A nanobody against a methyl-accepting chemotaxis protein

The surface that this nanobody covers spans parts of two helices, several strand residues and nearby loops of a methyl-accepting chemotaxis protein from Gammaproteobacteria. Nonpolar and charged side chains lie close together across it. All structures here are computed models, so every effect on binding is a prediction rather than a measurement.

Target sequence: MTLEDLFDRNYRAQPGTNPIRYNTRFDRYADEVLPAIQEPLLARSEALVYAIATTPDGYVPTHNRAFSQPPVGDPEIDKVKSRSKRLFNDRTGARCGSHERKVLLQTYSRDTGELMHDLSVPIMVGGRHWGGLRLGYRPEP

Starting nanobody: QVQLVESGGGLVQAGGSLRLSCAASGSISRPYLSGWYRQAPGKQRELVAAIEILGTIVYADSVKGRFTLSRDNAKNTVYLQMNSLKPEDTAVYYCNVISIREYWGQGTQVTVSS

Modelled complex:
Amino acid sequence: MTLEDLFDRNYRAQPGTNPIRYNTRFDRYADEVLPAIQEPLLARSEALVYAIATTPDGYVPTHNRAFSQPPVGDPEIDKVKSRSKRLFNDRTGARCGSHERKVLLQTYSRDTGELMHDLSVPIMVGGRHWGGLRLGYRPEP
Amino acid sequence: QVQLVESGGGLVQAGGSLRLSCAASGSISRPYLSGWYRQAPGKQRELVAAIEILGTIVYADSVKGRFTLSRDNAKNTVYLQMNSLKPEDTAVYYCNVISIREYWGQGTQVTVSS
């Protein structure tokens, strides 16, 4: 897998999926590497709901294991359980991947309606901005 | 070791009701997804209902309006209220919790007679 593969931004839709899933040239590498980074981060704090890498366009190649279930063909189920290989390109999602600040904190409503805090940091690969790491958690009551 | 303990299965006539319970023997940290699957003889296991850690509930189309999933966090228990049961609901029902680890119950038989 080359550095050019890792920076592939030509998101190819998977036909017939709803919500629409995509593929890139780095998907397999991401699936092999990201869980070992993302899952320990997720485990470090009881407050965290997700810890995921995203491209500047909001593409999440490998979501956390709990939300990376294979699609079953029911959009309502898949929206919740099958969240890998999706573009989360709302304003919050796009900012998480595209910003180059040390840290960005946002409060937003998820596609499922819940209020969330999202803390994100840039991911740099070989000095190039690849995207961001998103850490999602519930606002304290 | 935390175990999932299922109860409430059994034999019921079509149109009847059952309530399944799934209790964890200890605390499960960050139950990202909790719910029920079922498997009829000769068929693949399928999702029946799930509740996500933030409270979103999803149902299989075949059970919408008839089944209700709920969670009691204080008791570490997930319930499936099954109303208007049909013979096609006959299956082994499995409790499932996905956290840092994935937990499965041993299954409870639900049989709906016509």

Residues are numbered sequentially along each chain, without an antibody numbering scheme. On the target, one helix supplies Leu42 and Ala43, and the other Ile77, Val80 and Lys81. Strands contribute Val49, Arg110, Glu114 and Met116, while a loop presents Ala66 and Phe67. The binder meets them with its three complementarity-determining loops, CDR1 to CDR3, and part of its framework. Each variant makes one edit to the best design so far and is compared with that design.

1. Changing glutamate 52 to tryptophan in CDR2 makes predicted binding far weaker. The glutamate forms a salt bridge with the target's Arg110 and rests against Phe67 and Val80, although it also lies near the target's like-charged Glu114. With tryptophan, no reliable bound arrangement emerges. Lost charge pairing and added bulk could both contribute.

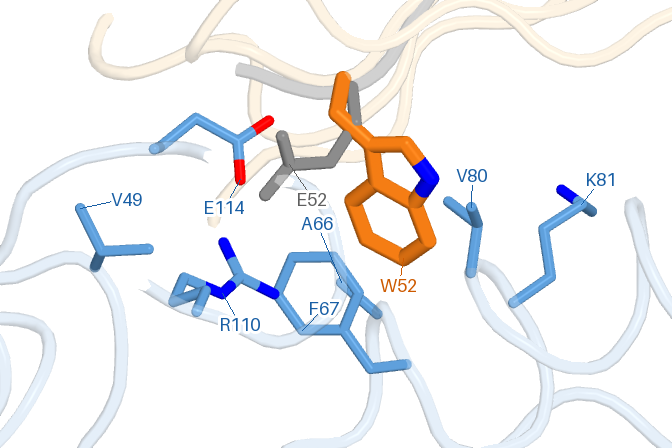
Glutamate 52 to tryptophan, overlaid on the earlier pose, with the old side chain gray, the new one orange and target residues, including Phe67, Val80 and Arg110, blue. Throughout, dashed lines are the polar contacts of just the one model drawn; the description keeps to bonds found in a majority of the models.

2. The edit of arginine 30 to proline in CDR1 is predicted to be very harmful. Arginine hydrogen-bonds to the target backbone at Leu42, Ala43 and Ser45, where a helix gives way to a loop, and lies against Ala43, Ser45 and Glu46. Proline cannot donate such bonds and also restricts the binder's backbone, which may be why the modelled complex becomes uncertain.

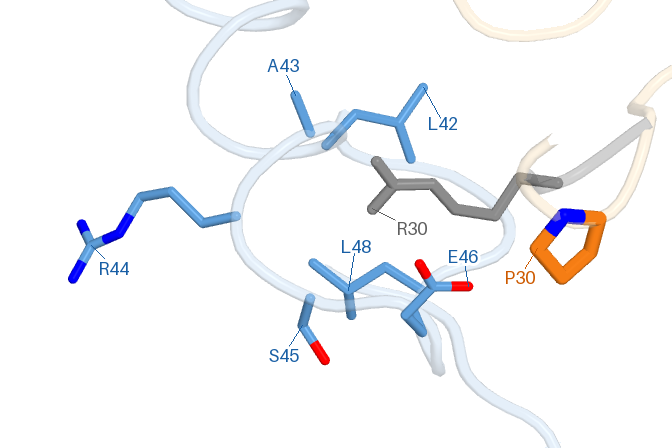
Arginine 30 to proline, overlaid on the earlier pose beside the target's Leu42, Ala43 and Ser45.

3. With glutamate 52 changed to glutamine, predicted affinity falls sharply. Glutamine keeps roughly the same size and shape but cannot form the salt bridge to the target's Arg110, and the binder is no longer placed with confidence. So conservative an edit points to the negative charge as the important feature.

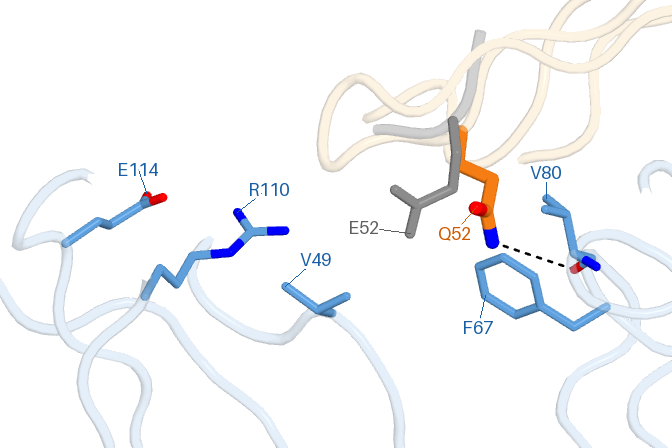
Glutamate 52 to glutamine, near the target's Val80, Arg110 and Glu114.

4. The variant taking serine 29 to aspartate in CDR1 underperforms in silico. Serine only grazes the target's Glu46, and aspartate keeps no consistent contact with the target. Repulsion between the two carboxylates is a plausible cause, since charges interact without touching.

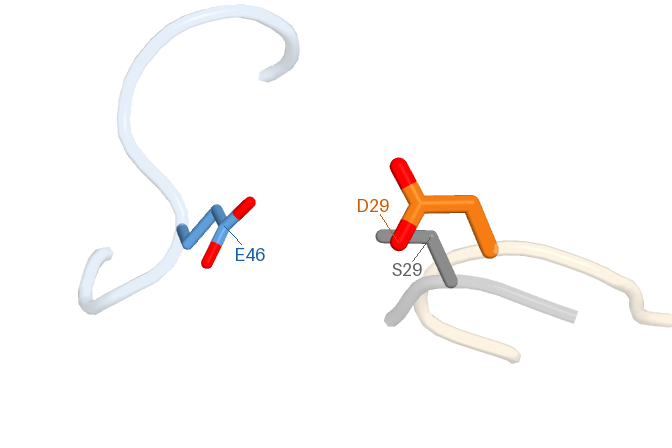
Serine 29 to aspartate, shown with the target's Glu46.

5. Changing arginine 30 to tryptophan is predicted to impair binding severely. No dependable pose is found to show what replaces the bonds to the target's Leu42, Ala43 and Ser45. Tryptophan is large, but its rigid ring has a single hydrogen-bond donor, probably a poor substitute for several donors on a flexible chain.

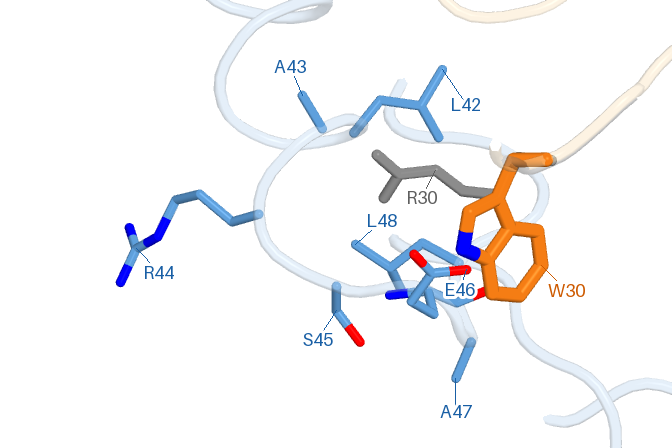
Arginine 30 to tryptophan, overlaid on the earlier pose along target residues Leu42 to Leu48.

6. When the edit is glutamate 52 to arginine, predicted binding is much weaker. A positive side chain replaces the partner of the target's Arg110, and the binder's position becomes doubtful. Arginine could in principle pair with the target's Glu114, but the result suggests that complementing Arg110 matters more.

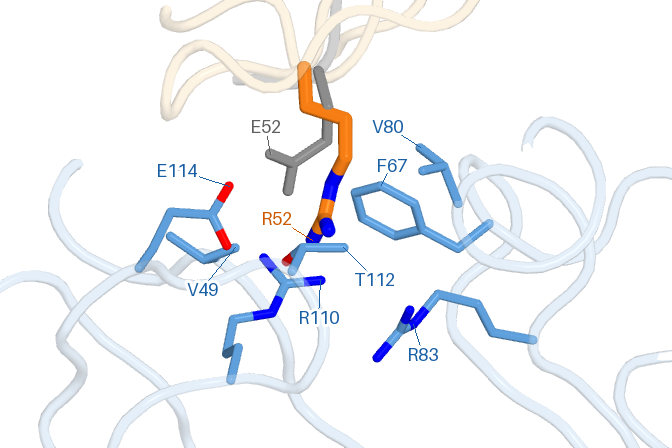
Glutamate 52 to arginine, overlaid on the earlier pose near the target's Arg110 and Glu114.

7. Changing valine 58 to leucine in CDR2 brings a steep fall in predicted affinity. Valine sits against Ile77 and Val80 on a target helix, whereas the leucine variant has no well-defined fit. Leucine is also nonpolar, but it is longer and branches farther from the backbone, so it may crowd the helix.

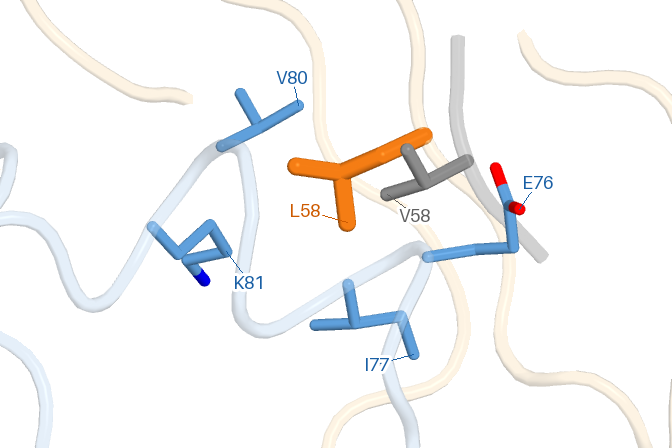
Valine 58 to leucine, facing the target's Ile77 and Val80.

8. The edit of threonine 56 to asparagine in CDR2 is predicted to be strongly harmful. Threonine hydrogen-bonds to the target's Glu114. Asparagine can donate hydrogen bonds too, yet it yields no trustworthy complex. Threonine's methyl group, or its branching at the beta carbon next to the backbone, may count for more than its polarity.

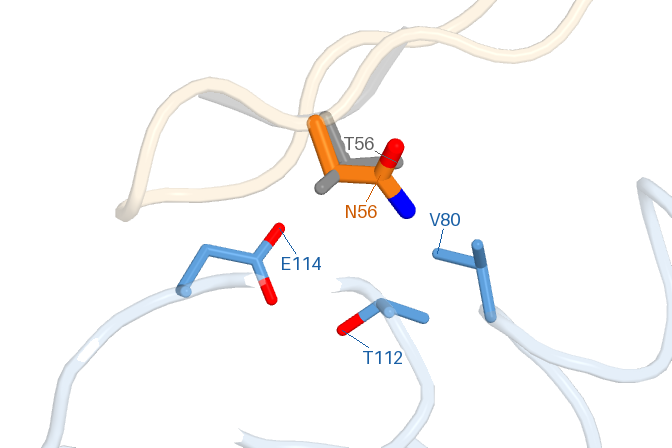
Threonine 56 to asparagine, near the target's Val80, Thr112 and Glu114.

9. Taking threonine 56 to aspartate gives a variant that greatly underperforms in silico. The hydroxyl that bonds to the target's Glu114 gives way to a carboxylate, and the bound geometry is left unresolved. Like asparagine, aspartate lacks the beta branch, and it probably adds repulsion from Glu114.

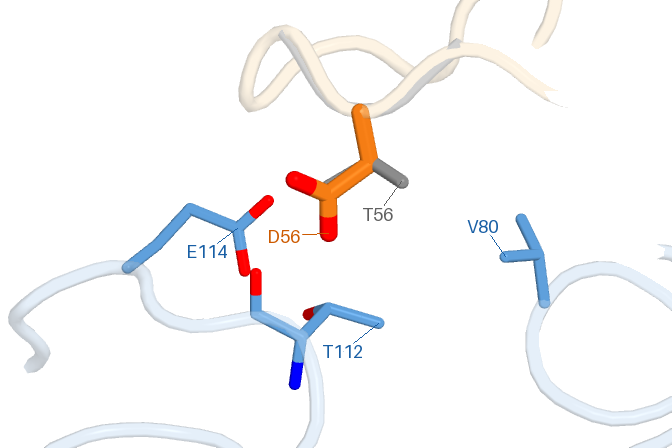
Threonine 56 to aspartate, overlaid on the earlier pose near the target's Thr112 and Glu114.

10. Changing leucine 33 to methionine in CDR1 is predicted to improve binding. Both side chains lie against the target's Phe67 and Lys81. Elsewhere, the binder's Tyr37 loses its hydrogen bond to Lys81, and its Glu52 loses contact with Phe67. These contacts do not explain the gain, though the flexible, unbranched methionine may settle more comfortably on this patch. The variant becomes the best design so far, carrying Met33 forward.

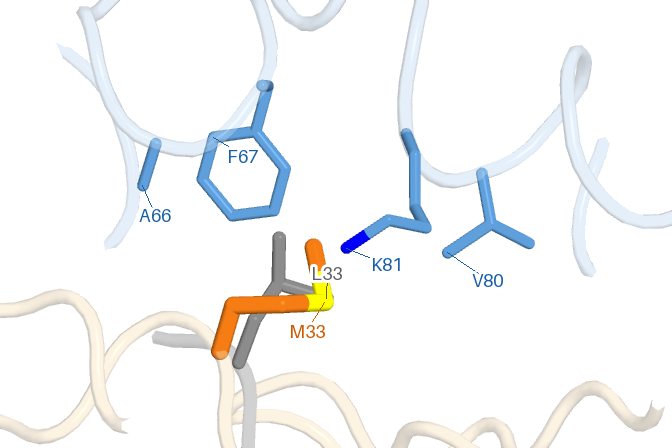
Leucine 33 to methionine, beside the target's Phe67 and Lys81.

11. With arginine 30 changed to leucine, predicted binding is far weaker. In the best design so far, arginine bonds to the target backbone at Ala43 and Ser45 and touches Ala43 and Glu46. The leucine variant cannot be positioned reliably, which suggests that nonpolar contact alone cannot stand in for those bonds.

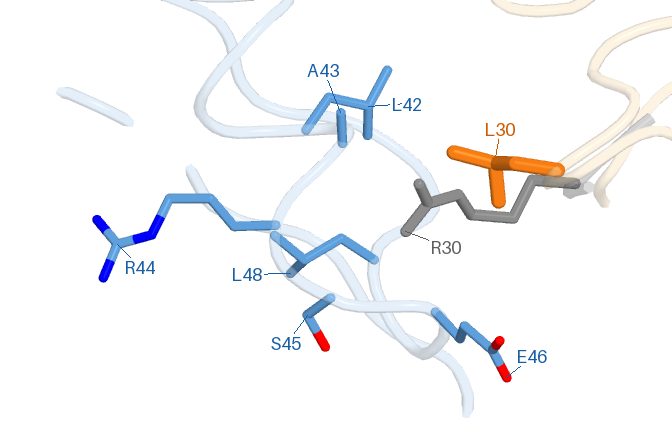
Arginine 30 to leucine, overlaid on the earlier pose near the target's Ala43, Ser45 and Glu46.

12. On changing threonine 56 to isoleucine, predicted affinity rises. The hydrogen bond to the target's Glu114 is replaced by packing against the same residue. Isoleucine keeps the beta branch that asparagine and aspartate lack and adds nonpolar surface, which may suit the hydrocarbon part of the glutamate side chain. This variant, with Met33 and Ile56, becomes the best design so far.

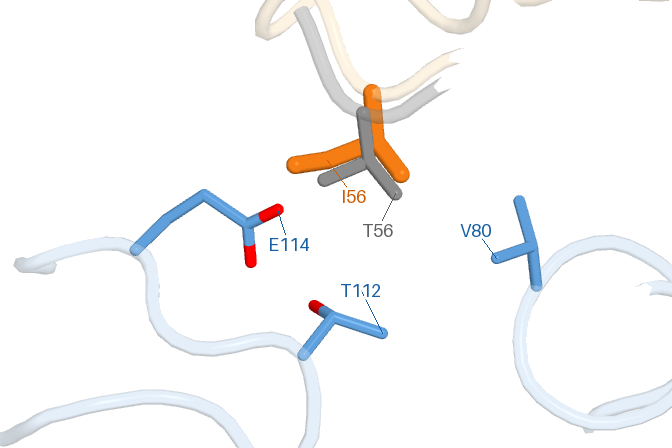
Threonine 56 to isoleucine, near the target's Val80, Thr112 and Glu114.

13. The edit of arginine 30 to threonine is predicted to impair binding greatly. In the best design so far, arginine again bonds to the backbone of the target's Leu42 as well as Ala43 and Ser45. Threonine has a hydroxyl donor but is probably too short to span these sites, and no convincing complex results.

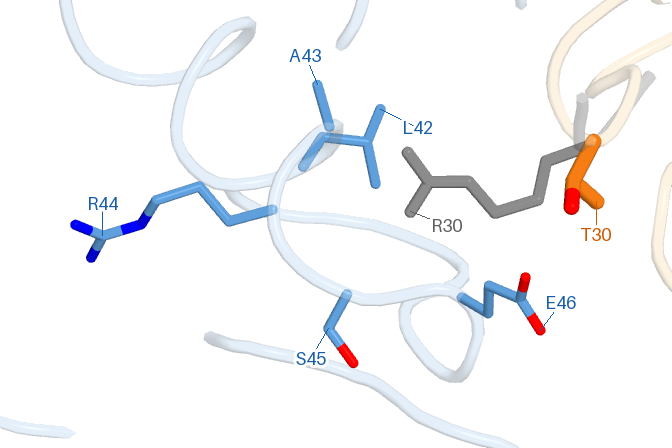
Arginine 30 to threonine, beside target residues Leu42 to Glu46.

14. Changing isoleucine 98 to leucine in CDR3 leaves predicted binding weaker. Either isomer touches the target's Ala66, and the variant even adds contacts from the binder's Met33 and Glu52 to the target's Val80 and Phe67, respectively. The contacts do not account for the loss, and they show that touching more residues need not make a better design.

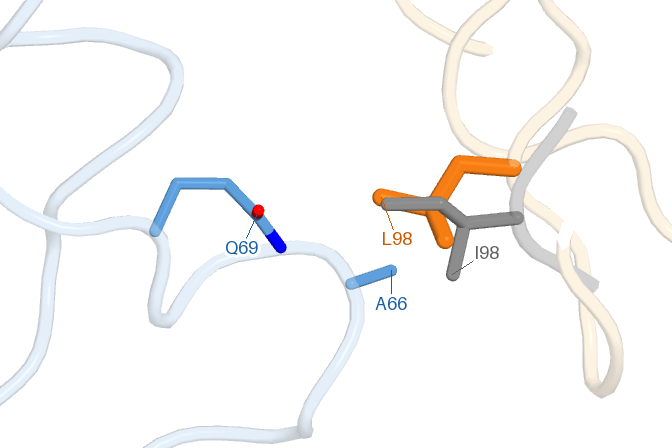
Isoleucine 98 to leucine, near the target's Ala66 and Gln69.

15. The variant taking leucine 54 to proline in CDR2 underperforms in silico by a wide margin. Leucine nestles among the target's Val49, Glu114, Met116 and Arg138, while proline leaves the binder without a clear placement. Its compact ring probably covers less of this patch and may also distort the loop that carries the binder's Glu52 and Ile56.

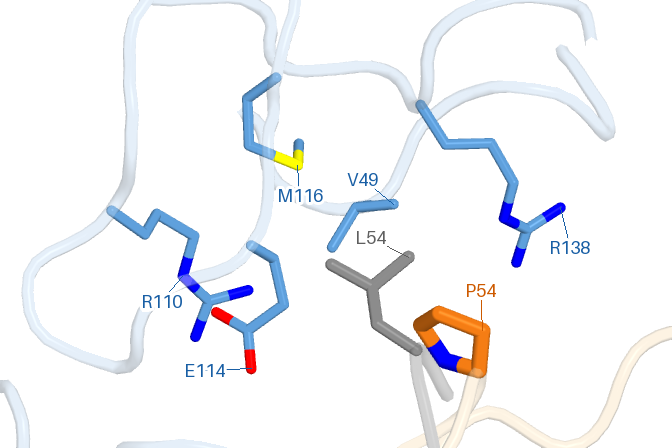
Leucine 54 to proline, overlaid on the earlier pose among the target's Val49, Glu114, Met116 and Arg138.

16. Changing tyrosine 32 to arginine in CDR1 is predicted to be harmless, with no clear gain. Tyrosine lies against the target's Leu42, Ala66 and Phe67. Arginine keeps only Leu42 of these but adds a hydrogen bond to the target backbone at Leu48, while the binder's Glu52 regains contact with Phe67. The gains and losses appear to cancel, and the best design so far keeps its tyrosine.

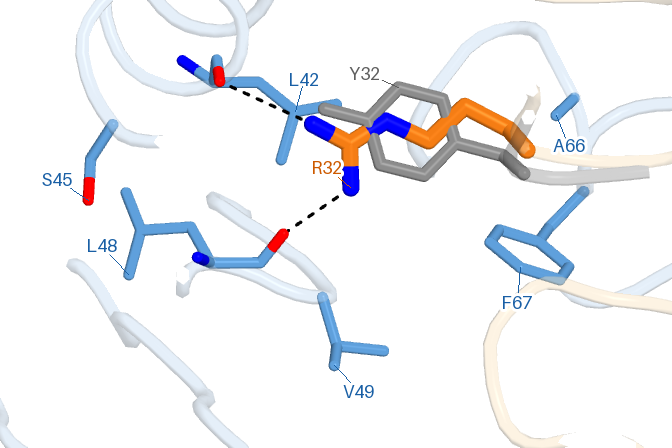
Tyrosine 32 to arginine, among the target's Leu42, Leu48, Ala66 and Phe67.

17. When the edit is arginine 30 to serine, predicted affinity falls steeply. The model gives no secure pose, and the small hydroxyl side chain seems unable to reproduce arginine's bonds to the target's Leu42, Ala43 and Ser45. A need for both reach and multiple donors would fit all the replacements tried here.

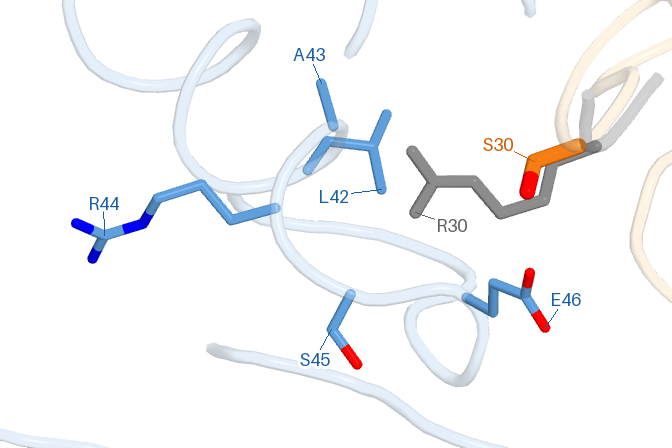
Arginine 30 to serine, beside the target's Leu42, Ala43 and Ser45.

18. Changing methionine 33 to leucine, which restores the starting residue while keeping Ile56, is predicted to be very harmful. Position 33 still touches the target's Phe67 and Lys81, but other contacts shift. The binder's Ile56 trades the target's Glu114 for Val80, its Ile53 leaves the target's Val49, and its Ser29 gains a hydrogen bond to the target's Glu46. The loss exceeds the earlier gain from methionine, suggesting that Ile56 depends on Met33 to seat CDR2 well. Methionine stays.

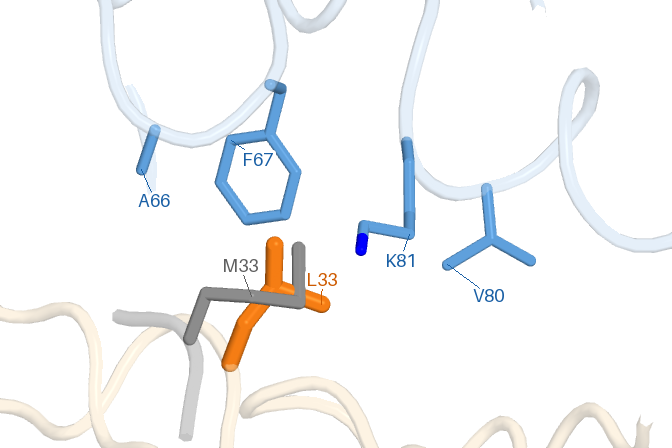
Methionine 33 to leucine, beside the target's Phe67, Val80 and Lys81.

The best design overall combines leucine 33 to methionine with threonine 56 to isoleucine, and it far outperforms the starting nanobody in silico. Its interface is modelled with confidence and again includes the hydrogen bond from the binder's Tyr37 to the target's Lys81.

Final nanobody: QVQLVESGGGLVQAGGSLRLSCAASGSISRPYMSGWYRQAPGKQRELVAAIEILGIIVYADSVKGRFTLSRDNAKNTVYLQMNSLKPEDTAVYYCNVISIREYWGQGTQVTVSS

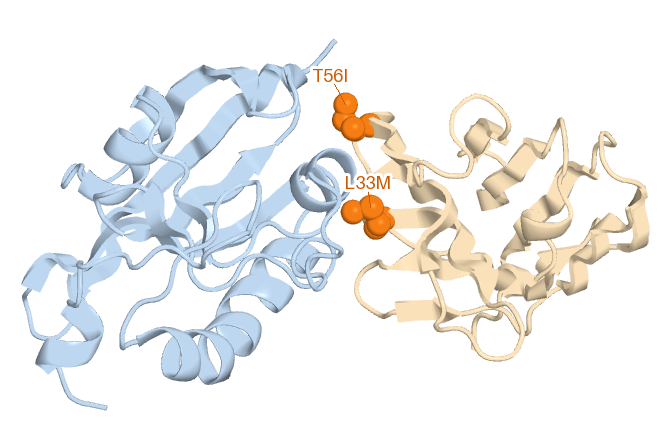
The whole final complex, with the target pale blue, the binder pale orange and the binder's edited side chains, Met33 and Ile56, as orange spheres.

Against this target, the predictions favor a binder with two charged anchors. Arginine at position 30 offers a long reach and several donors to the target backbone from Leu42 to Ser45, and glutamate at 52 pairs with the target's Arg110. Around them, the predictions favor nonpolar side chains of particular shapes: flexible methionine at 33 against the target's Phe67 and Lys81, leucine at 54 on its Val49 and Met116 patch, and compact valine at 58 against its Ile77 and Val80. Beta-branched isoleucine at 56 is favored against the target's Glu114 when the binder also carries Met33. Binder position 98 does better with isoleucine than leucine, while position 32 accepts tyrosine or arginine.

The edits to avoid in the binder, on these predictions, are replacing either anchor, placing aspartate at 29 or 56 near the target's glutamates, and introducing asparagine at 56 or proline at 54. Even exchanges between similar nonpolar residues call for care, because this surface appears to distinguish side chains by their length and branching.